Designing a minibinder against ribosomal protein uS7

The starting design is an 83-residue minibinder that rests its third and fourth helices against a strand and a helical stretch of its target, small ribosomal subunit protein uS7. None of these binders was made or tested, so every structure and binding effect is a prediction.

Target sequence: MRRRRAKIRQIAPDPVYGDVLVAKFINKIMWDGKKTVAQKIVYRAFDYIKQKLGKDPLEVFKQAVENVKPVLEVRPRRVGGATYQVPIEVQEPRRTSLALKWIIEAARAKKGKPMYLKLGEELIAAYQGTGAAIKKRDDVHKMAEANRAFAHLRW

Starting design: SEEIRRLVERIAALLEEFGDPYSEKYIRRLRRFAEAGGTGEQLQKIHNSIIFKFDMTKAQWKRLVAAFKEAMEAVLAYEERHH

Here is the predicted structure of the unmutated complex.
Amino acid sequence: MRRRRAKIRQIAPDPVYGDVLVAKFINKIMWDGKKTVAQKIVYRAFDYIKQKLGKDPLEVFKQAVENVKPVLEVRPRRVGGATYQVPIEVQEPRRTSLALKWIIEAARAKKGKPMYLKLGEELIAAYQGTGAAIKKRDDVHKMAEANRAFAHLRW
Amino acid sequence: SEEIRRLVERIAALLEEFGDPYSEKYIRRLRRFAEAGGTGEQLQKIHNSIIFKFDMTKAQWKRLVAAFKEAMEAVLAYEERHH
């Protein structure tokens, strides 16, 4: 008998902000089951956003994630014994997952400051349409554009 | 095919023109491809290994991608006719 994972379900909203996207973000930041540490990092980053911009940090966060979401990417397709990288539209929930991942990776790549400040700065940059996560999205789109010759192989 | 050879050689010439010191092995791969022929998969692998590898201006990047697109389209058309 094969072991099966639990069925897909919505995770509980974050207890402080009451928001599912915040909860997903915390889960992606968390390592070694250290959820309390990941929560503190995010909440301090949101406090920094509020202090810096004078805006609701939840709204800034949601707009930043929306700005980072990709529309296109390349994915491998096997056709006639060959494998091509084919430009494909990205659909939810993968769009959200990639945006969160790229924001976290961009923040982690920063140097010389605590993680909450790295995240706060990256989220503000993404909110304004700049920063390393936006650059990652742009590079992913450019790769998809550069491979338009293979668009007829999409599924 | 002579069209594919010409188009792939144009890509190699662009990389030479751009002058990045680490491009020489890719120029050699392209010239071998132009001489011996190859598959669309092989050409795509070369393309994808280099389009973000060097510091290129926006204009240089656009020229390189356009040249690759023409060559890849020609290779795919050739493969379809000779399948």

On the binder's third helix, Glu41 and Gln44 meet the target strand, while Gln44 and Asn48 hydrogen-bond to Asn147 in the target helix. On the binder's fourth helix, Trp61, Val65, Met72 and Leu76 cover a largely nonpolar patch that includes target Ala146, Phe150 and Tyr84. Each design below mutates the baseline, meaning the best binder so far, and is compared with it.

Q: Glu41 touches target Ala82 and Thr83, Val65 target Ala146, and Glu73 target Ala149. What does E41D/V65I/E73V do?

A: It ranks lower, with no reliable pose. The shorter aspartate may reach the strand less well, but the mutations cannot be judged separately.

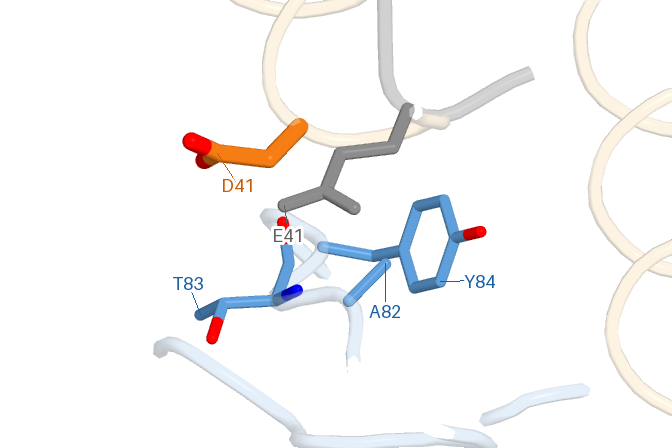
E41D beside target Ala82, Thr83 and Tyr84, with the old side chain gray, the new one orange and target residues blue. Each close-up shows one of several predicted models, with close polar atoms joined by dashes; the description keeps to bonds found in a majority of the models.

Q: Asn48 lies against target Met143 and hydrogen-bonds to Asn147. How does E41F/N48I/V65Y fare?

A: Predicted binding is far worse, and the new contacts are uncertain. Isoleucine's side chain cannot hydrogen-bond, which may contribute.

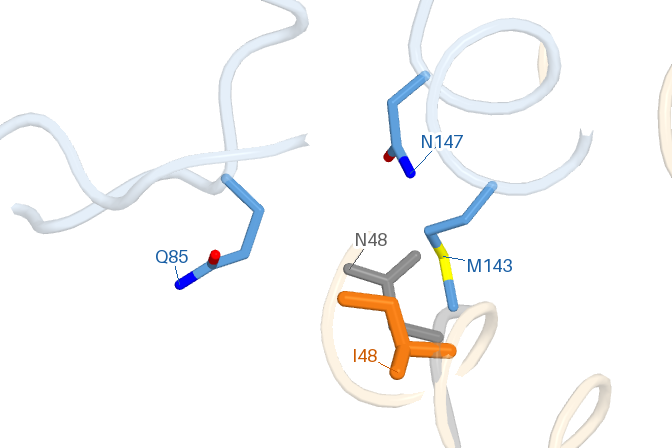
N48I overlaid on the baseline pose, near target Gln85, Met143 and Asn147.

Q: Gln44 contacts target Tyr84, Gln85 and Phe150, and hydrogen-bonds to Asn147 and the Gln85 backbone. Leu76 also meets target Tyr84 and Phe150. What about Q44M/E73F/L76S?

A: It is far inferior by the score and cannot be placed confidently. Methionine lacks glutamine's amide and serine lacks leucine's nonpolar bulk, so both bonding and packing may suffer.

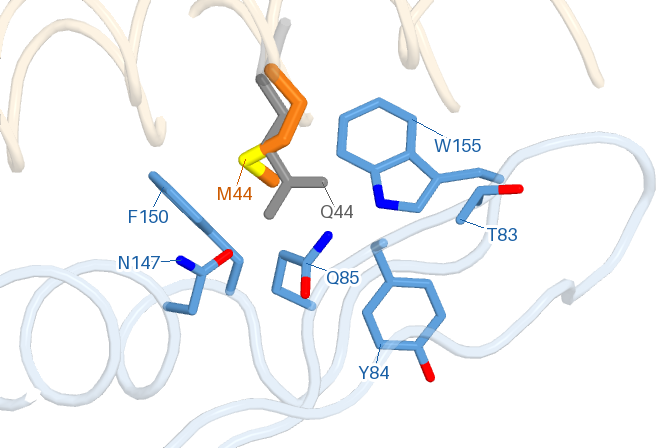
Q44M with target Tyr84, Gln85, Asn147 and Phe150.

Q: Phe52 rests on target Asp139, Lys142 and Met143. Where does Q44N/F52M/L76I rank?

A: Far lower, without a dependable pose. Asparagine keeps the amide but is one carbon shorter, perhaps too short to bridge the target's strand and helix.

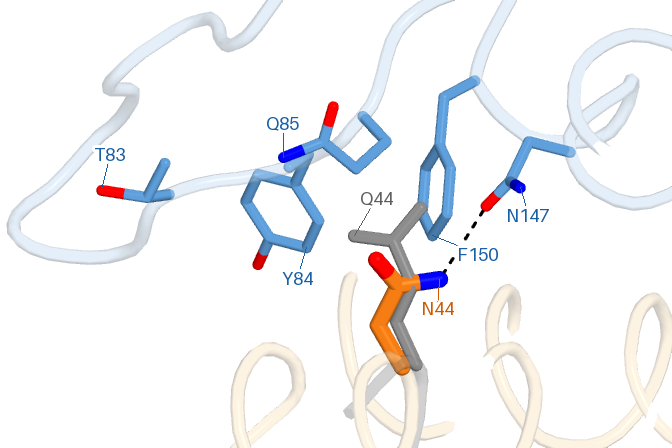
Q44N with target Tyr84, Gln85 and Asn147.

Q: E41Y/N48Y/L76M changes residues touching target Thr83, Asn147 and Phe150, respectively. What follows?

A: The design is predicted to bind much worse, and its placement is unclear. Tyrosine rings may be too bulky where smaller polar side chains sat.

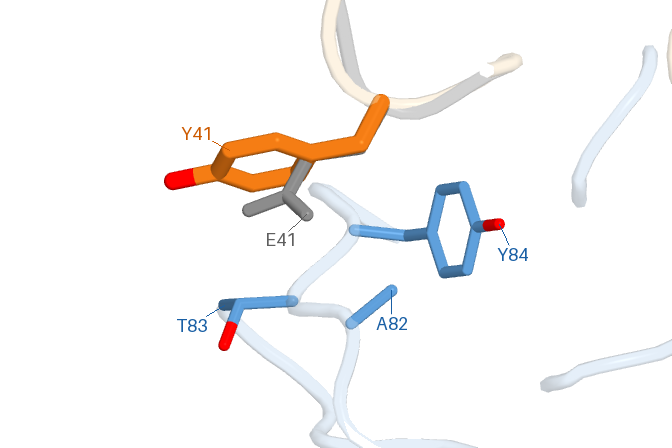
E41Y overlaid on the baseline pose, near target Ala82, Thr83 and Tyr84.

Q: Both Asn48 and Ile51 lean on target Met143. How does E41K/N48R/I51V compare?

A: It ranks much lower, with no trustworthy contacts. Added positive charge may suit this lysine- and arginine-rich target poorly, and valine offers Met143 less surface.

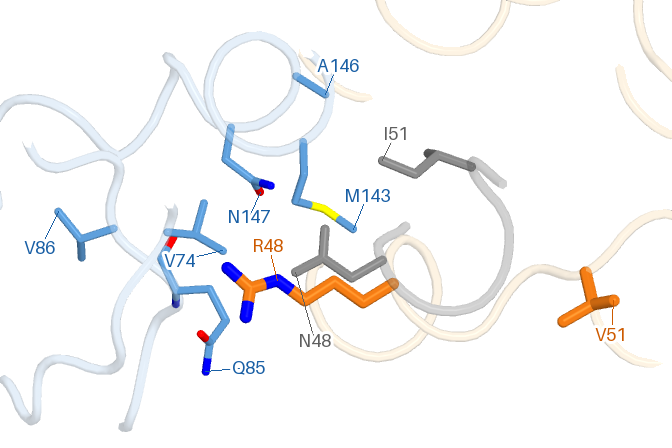
N48R/I51V overlaid on the baseline pose, near target Gln85, Met143 and Asn147.

Q: N48F/I51L/F52K replaces the cluster around target Met143. What is the effect?

A: The design is inferior by the score, and its pose is uncertain. Losing the Asn48 amide that bonds to target Asn147 is one plausible cause.

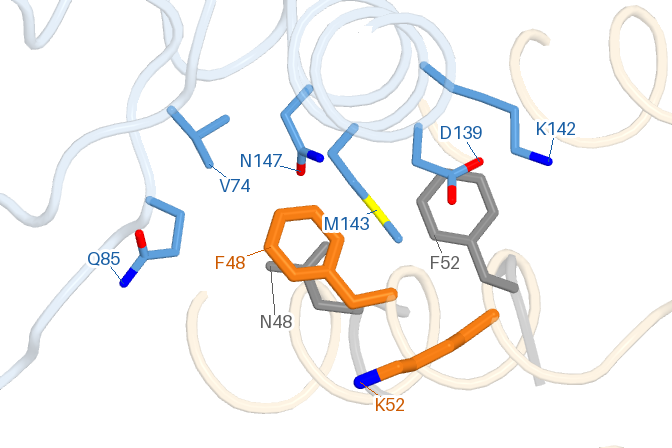
N48F/F52K with target Asp139, Lys142, Met143 and Asn147.

Q: Glu79 only grazes target Tyr84, which Leu76 contacts more fully. What happens with N48V/L76A/E79Q?

A: Predicted binding is much worse, and no clear arrangement emerges. Valine cannot replace Asn48's hydrogen bond, and alanine probably leaves the target's aromatic rings less covered.

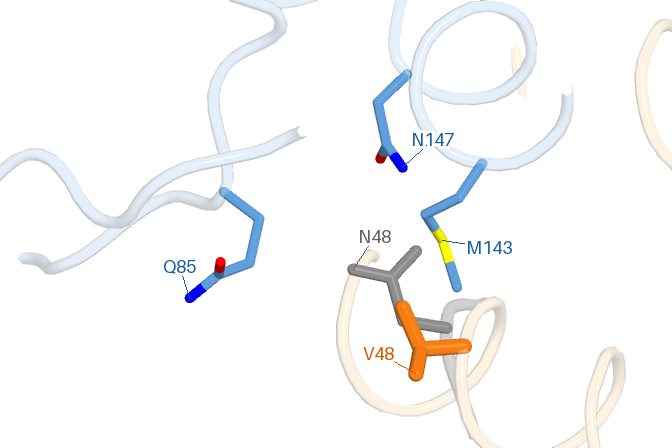
N48V overlaid on the baseline pose, near target Gln85, Met143 and Asn147.

Q: Gln44 links target Gln85 and Asn147, while Phe52 reaches target Asp139. How does Q44G/F52D do?

A: It ranks lower, with its contacts unresolved. Glycine removes the linking side chain, and the new aspartate could repel Asp139.

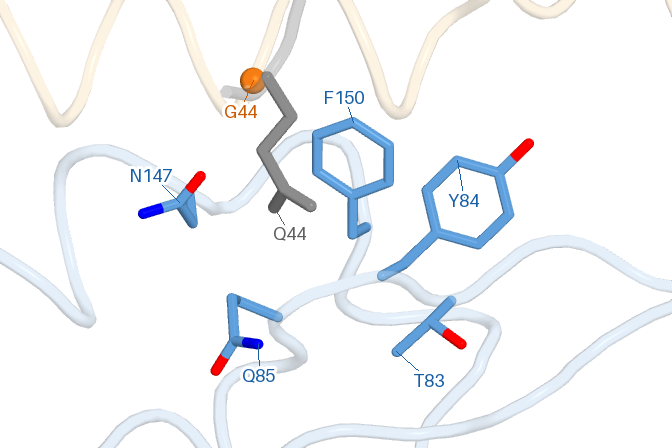
Q44G overlaid on the baseline pose, near target Gln85, Asn147 and Phe150.

Q: Met72, like Gln44, sits against target Phe150. What comes of Q44I/F52V/M72Y?

A: By the score it is far inferior, and the pose is doubtful. Isoleucine forfeits Gln44's hydrogen bonds, while tyrosine might crowd Phe150.

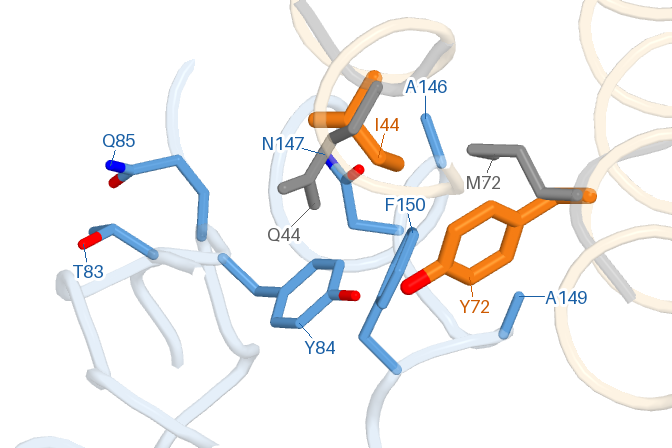
Q44I/M72Y overlaid on the baseline pose, near target Tyr84, Asn147 and Phe150.

Q: His47 covers target Ala146, beside Gln44's partner Asn147. Where does Q44N/H47N/E79W land?

A: Much lower, with no settled placement. Shortening both Gln44 and His47 may leave the third helix poorly fitted to the target.

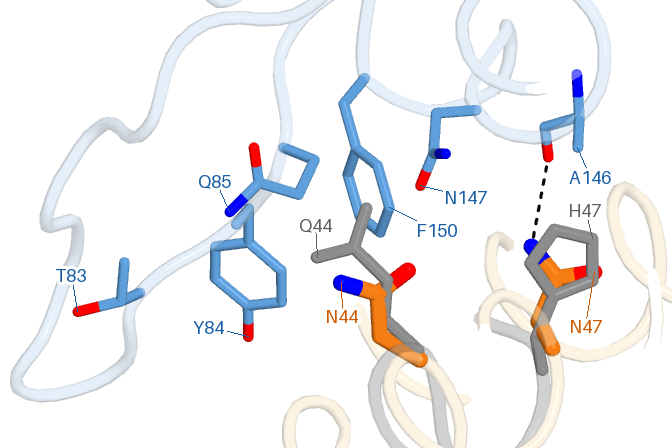
Q44N/H47N with target Gln85, Ala146 and Asn147.

Q: Glu41, Gln44 and Leu76 all contact the target strand. What does E41Q/Q44H/L76I change?

A: It is predicted to bind far worse, in an uncertain orientation. Histidine can hydrogen-bond, but its ring may not reproduce glutamine's geometry.

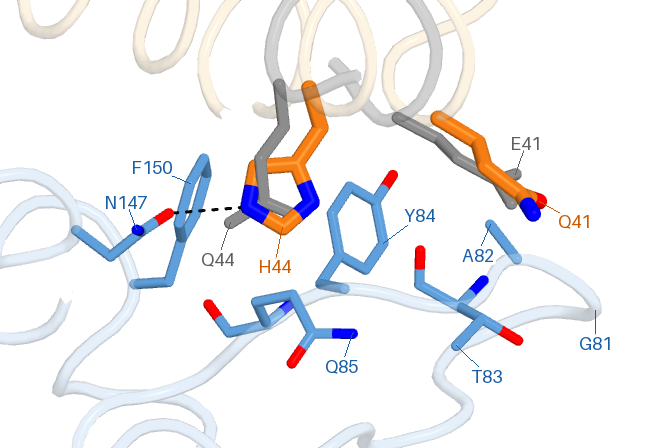
E41Q/Q44H with target Ala82, Thr83, Gln85 and Asn147.

Q: Trp61 lies over target Lys142 and Ala146, and Leu76 over target Tyr84 and Phe150. How does W61M/L76I rank?

A: Lower, and it lacks a reliable pose. Both positions stay hydrophobic, so shape probably matters, whether the lost ring at 61 or the altered branching at 76.

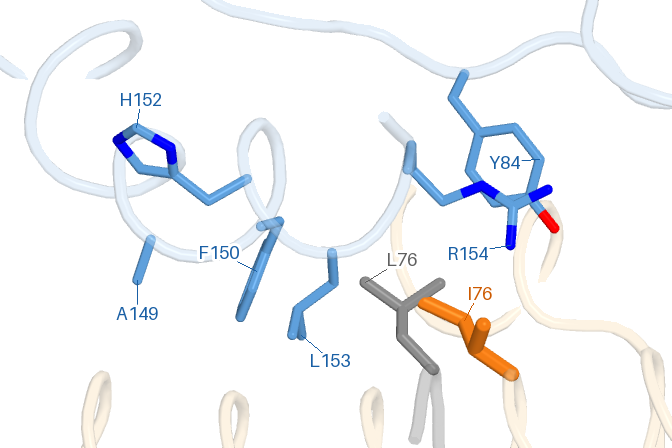
L76I with target Tyr84, Ala149 and Phe150.

Q: Glu41 meets the target strand, while Lys69 just brushes target Ala149 and Glu79 target Tyr84. What about E41K/K69R/E79D?

A: It is far inferior by the score, with no dependable contacts. The charge reversal at 41 is the sharpest chemical change and a possible cause.

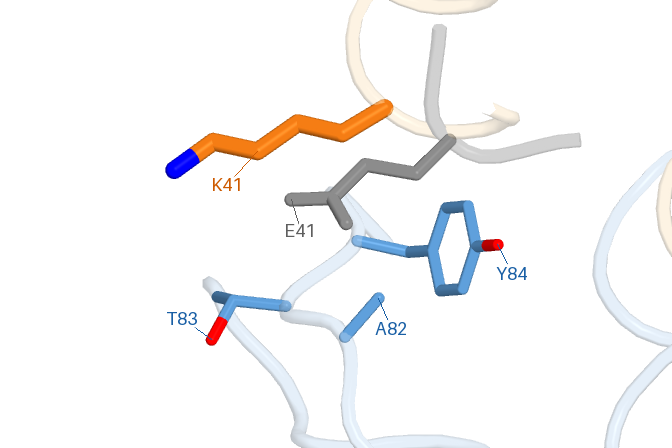
E41K with target Ala82, Thr83 and Tyr84.

Q: E41S/Q44N/N48Y alters a strand contact along with the side chains bonded to target Asn147. What results?

A: Predicted binding is worse, and the geometry is unresolved. Disturbed hydrogen bonding around Asn147 is a reasonable inference.

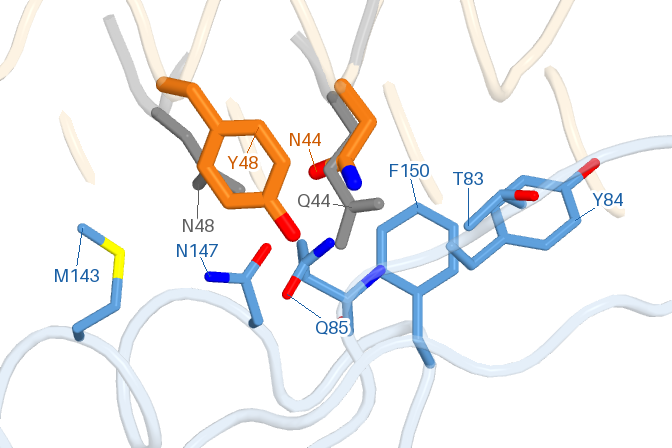
Q44N/N48Y overlaid on the baseline pose, near target Gln85, Met143 and Asn147.

Q: Gly40 scarcely reaches target Tyr84 and Phe150, the rings against Gln44. How does G40A/Q44N/F52M fare?

A: It ranks lower and has no clear pose, so the starting design remains the baseline. The shortened amide at 44 may again be responsible.

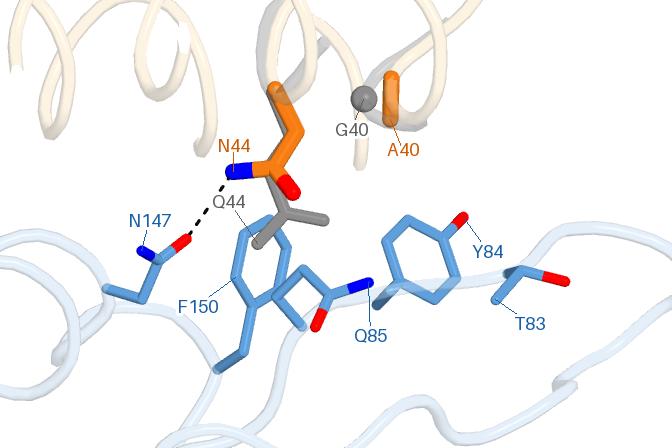
G40A/Q44N with target Tyr84, Gln85 and Phe150.

Q: Trp61 touches target Lys142 and shares Ala146 with Val65, while Glu70 has no steady target contact. What does W61F/V65I/E70N do?

A: It ranks higher and becomes the baseline. Phe61 and Ile65 keep the old contacts, and Asn70 stays uninvolved. Ile51 gains contact with target Ala146, and Lys69 settles against target Ala149. A smaller ring beside a larger aliphatic side chain may fit this alanine-lined surface more closely. V65I also appeared in a lower-ranked design, so the combination may matter.

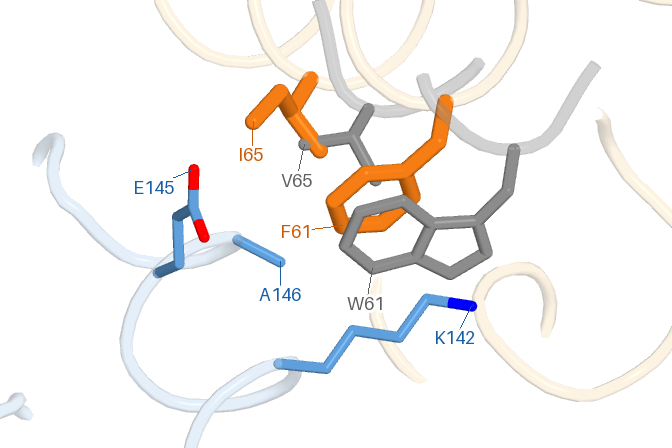
W61F/V65I with target Lys142, Glu145 and Ala146.

Q: The binder's Leu15 in the first helix, Met56 in a loop and Ala77 in the fourth helix all lack steady target contacts. How does L15I/M56L/A77E compare?

A: It is superior by the score, and all three mutations carry forward. None of the new residues steadily touches the target, and Phe52 loses its packing against target Asp139, Lys142 and Met143. The contacts do not explain the gain.

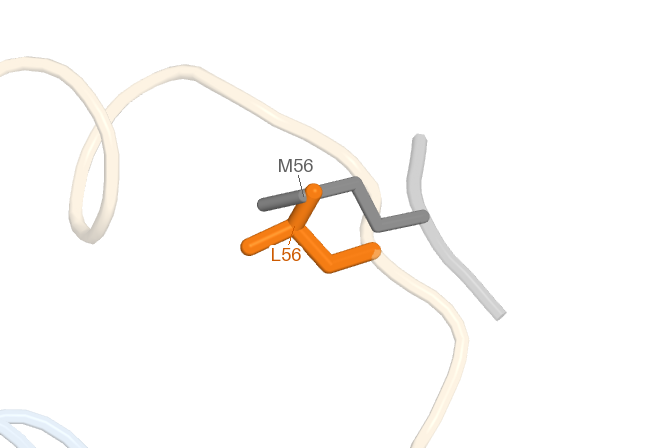
M56L, with no target residue near enough to draw.

Q: Phe52 now only skims target Met143, and Met72 rests on target Phe150. What follows from F52K/M72V?

A: The design is predicted to bind better, and both mutations are kept. Lys52 lies against target Met143, Val72 meets target Ala149 and Phe150, and Leu76 regains contact with Phe150. Compact valine may let the fourth helix sit closer, while lysine can pack through its carbon chain. F52K earlier ranked lower alongside N48F/I51L, so its value may depend on its neighbours.

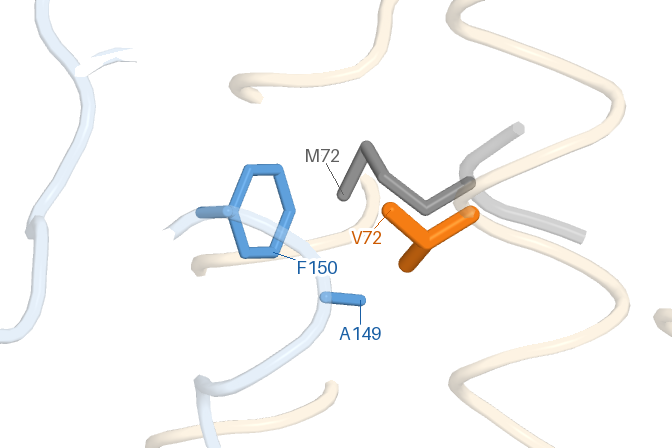
M72V with target Ala149 and Phe150.

The best design overall carries L15I/F52K/M56L/W61F/V65I/E70N/M72V/A77E. It ranks far higher than the start, and its interface is confidently predicted.

Final design: SEEIRRLVERIAALIEEFGDPYSEKYIRRLRRFAEAGGTGEQLQKIHNSIIKKFDLTKAQFKRLIAAFKNAVEAVLEYEERHH

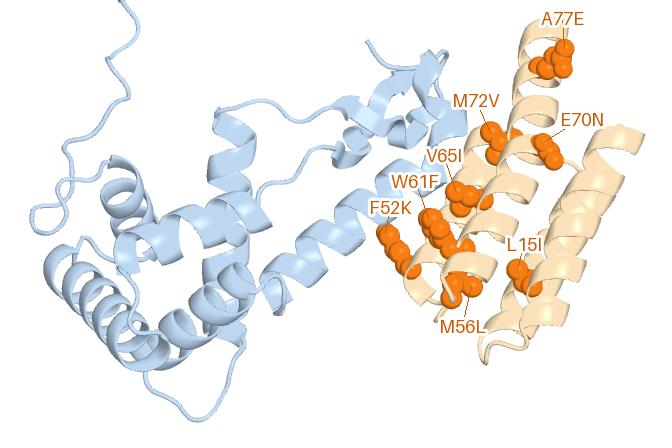
The final complex, with the target pale blue, the binder pale orange and side chains that differ from the start as orange spheres.

Against uS7, the predictions favor a polar centre surrounded by close nonpolar packing. Keep the binder's Gln44, whose amide joins the target's Gln85 backbone to Asn147, and Asn48, which also bonds to Asn147. Keep Glu41 against the target strand as well. In the final model, binder His47 hydrogen-bonds to the target's Ala146 backbone, and binder Glu79 to target Tyr84.

Around that centre, the favored binder places Ile51 and Lys52 on target Met143, aromatic Phe61 and aliphatic Ile65 on target Ala146, Lys69 and compact Val72 on target Ala149, and Leu76 against target Tyr84 and Phe150. The predictions disfavor designs that shorten or remove the central amides or replace Glu41 or Leu76, even with similar residues. Because every mutation came with others, these preferences describe combinations, and no single substitution can take the credit or the blame.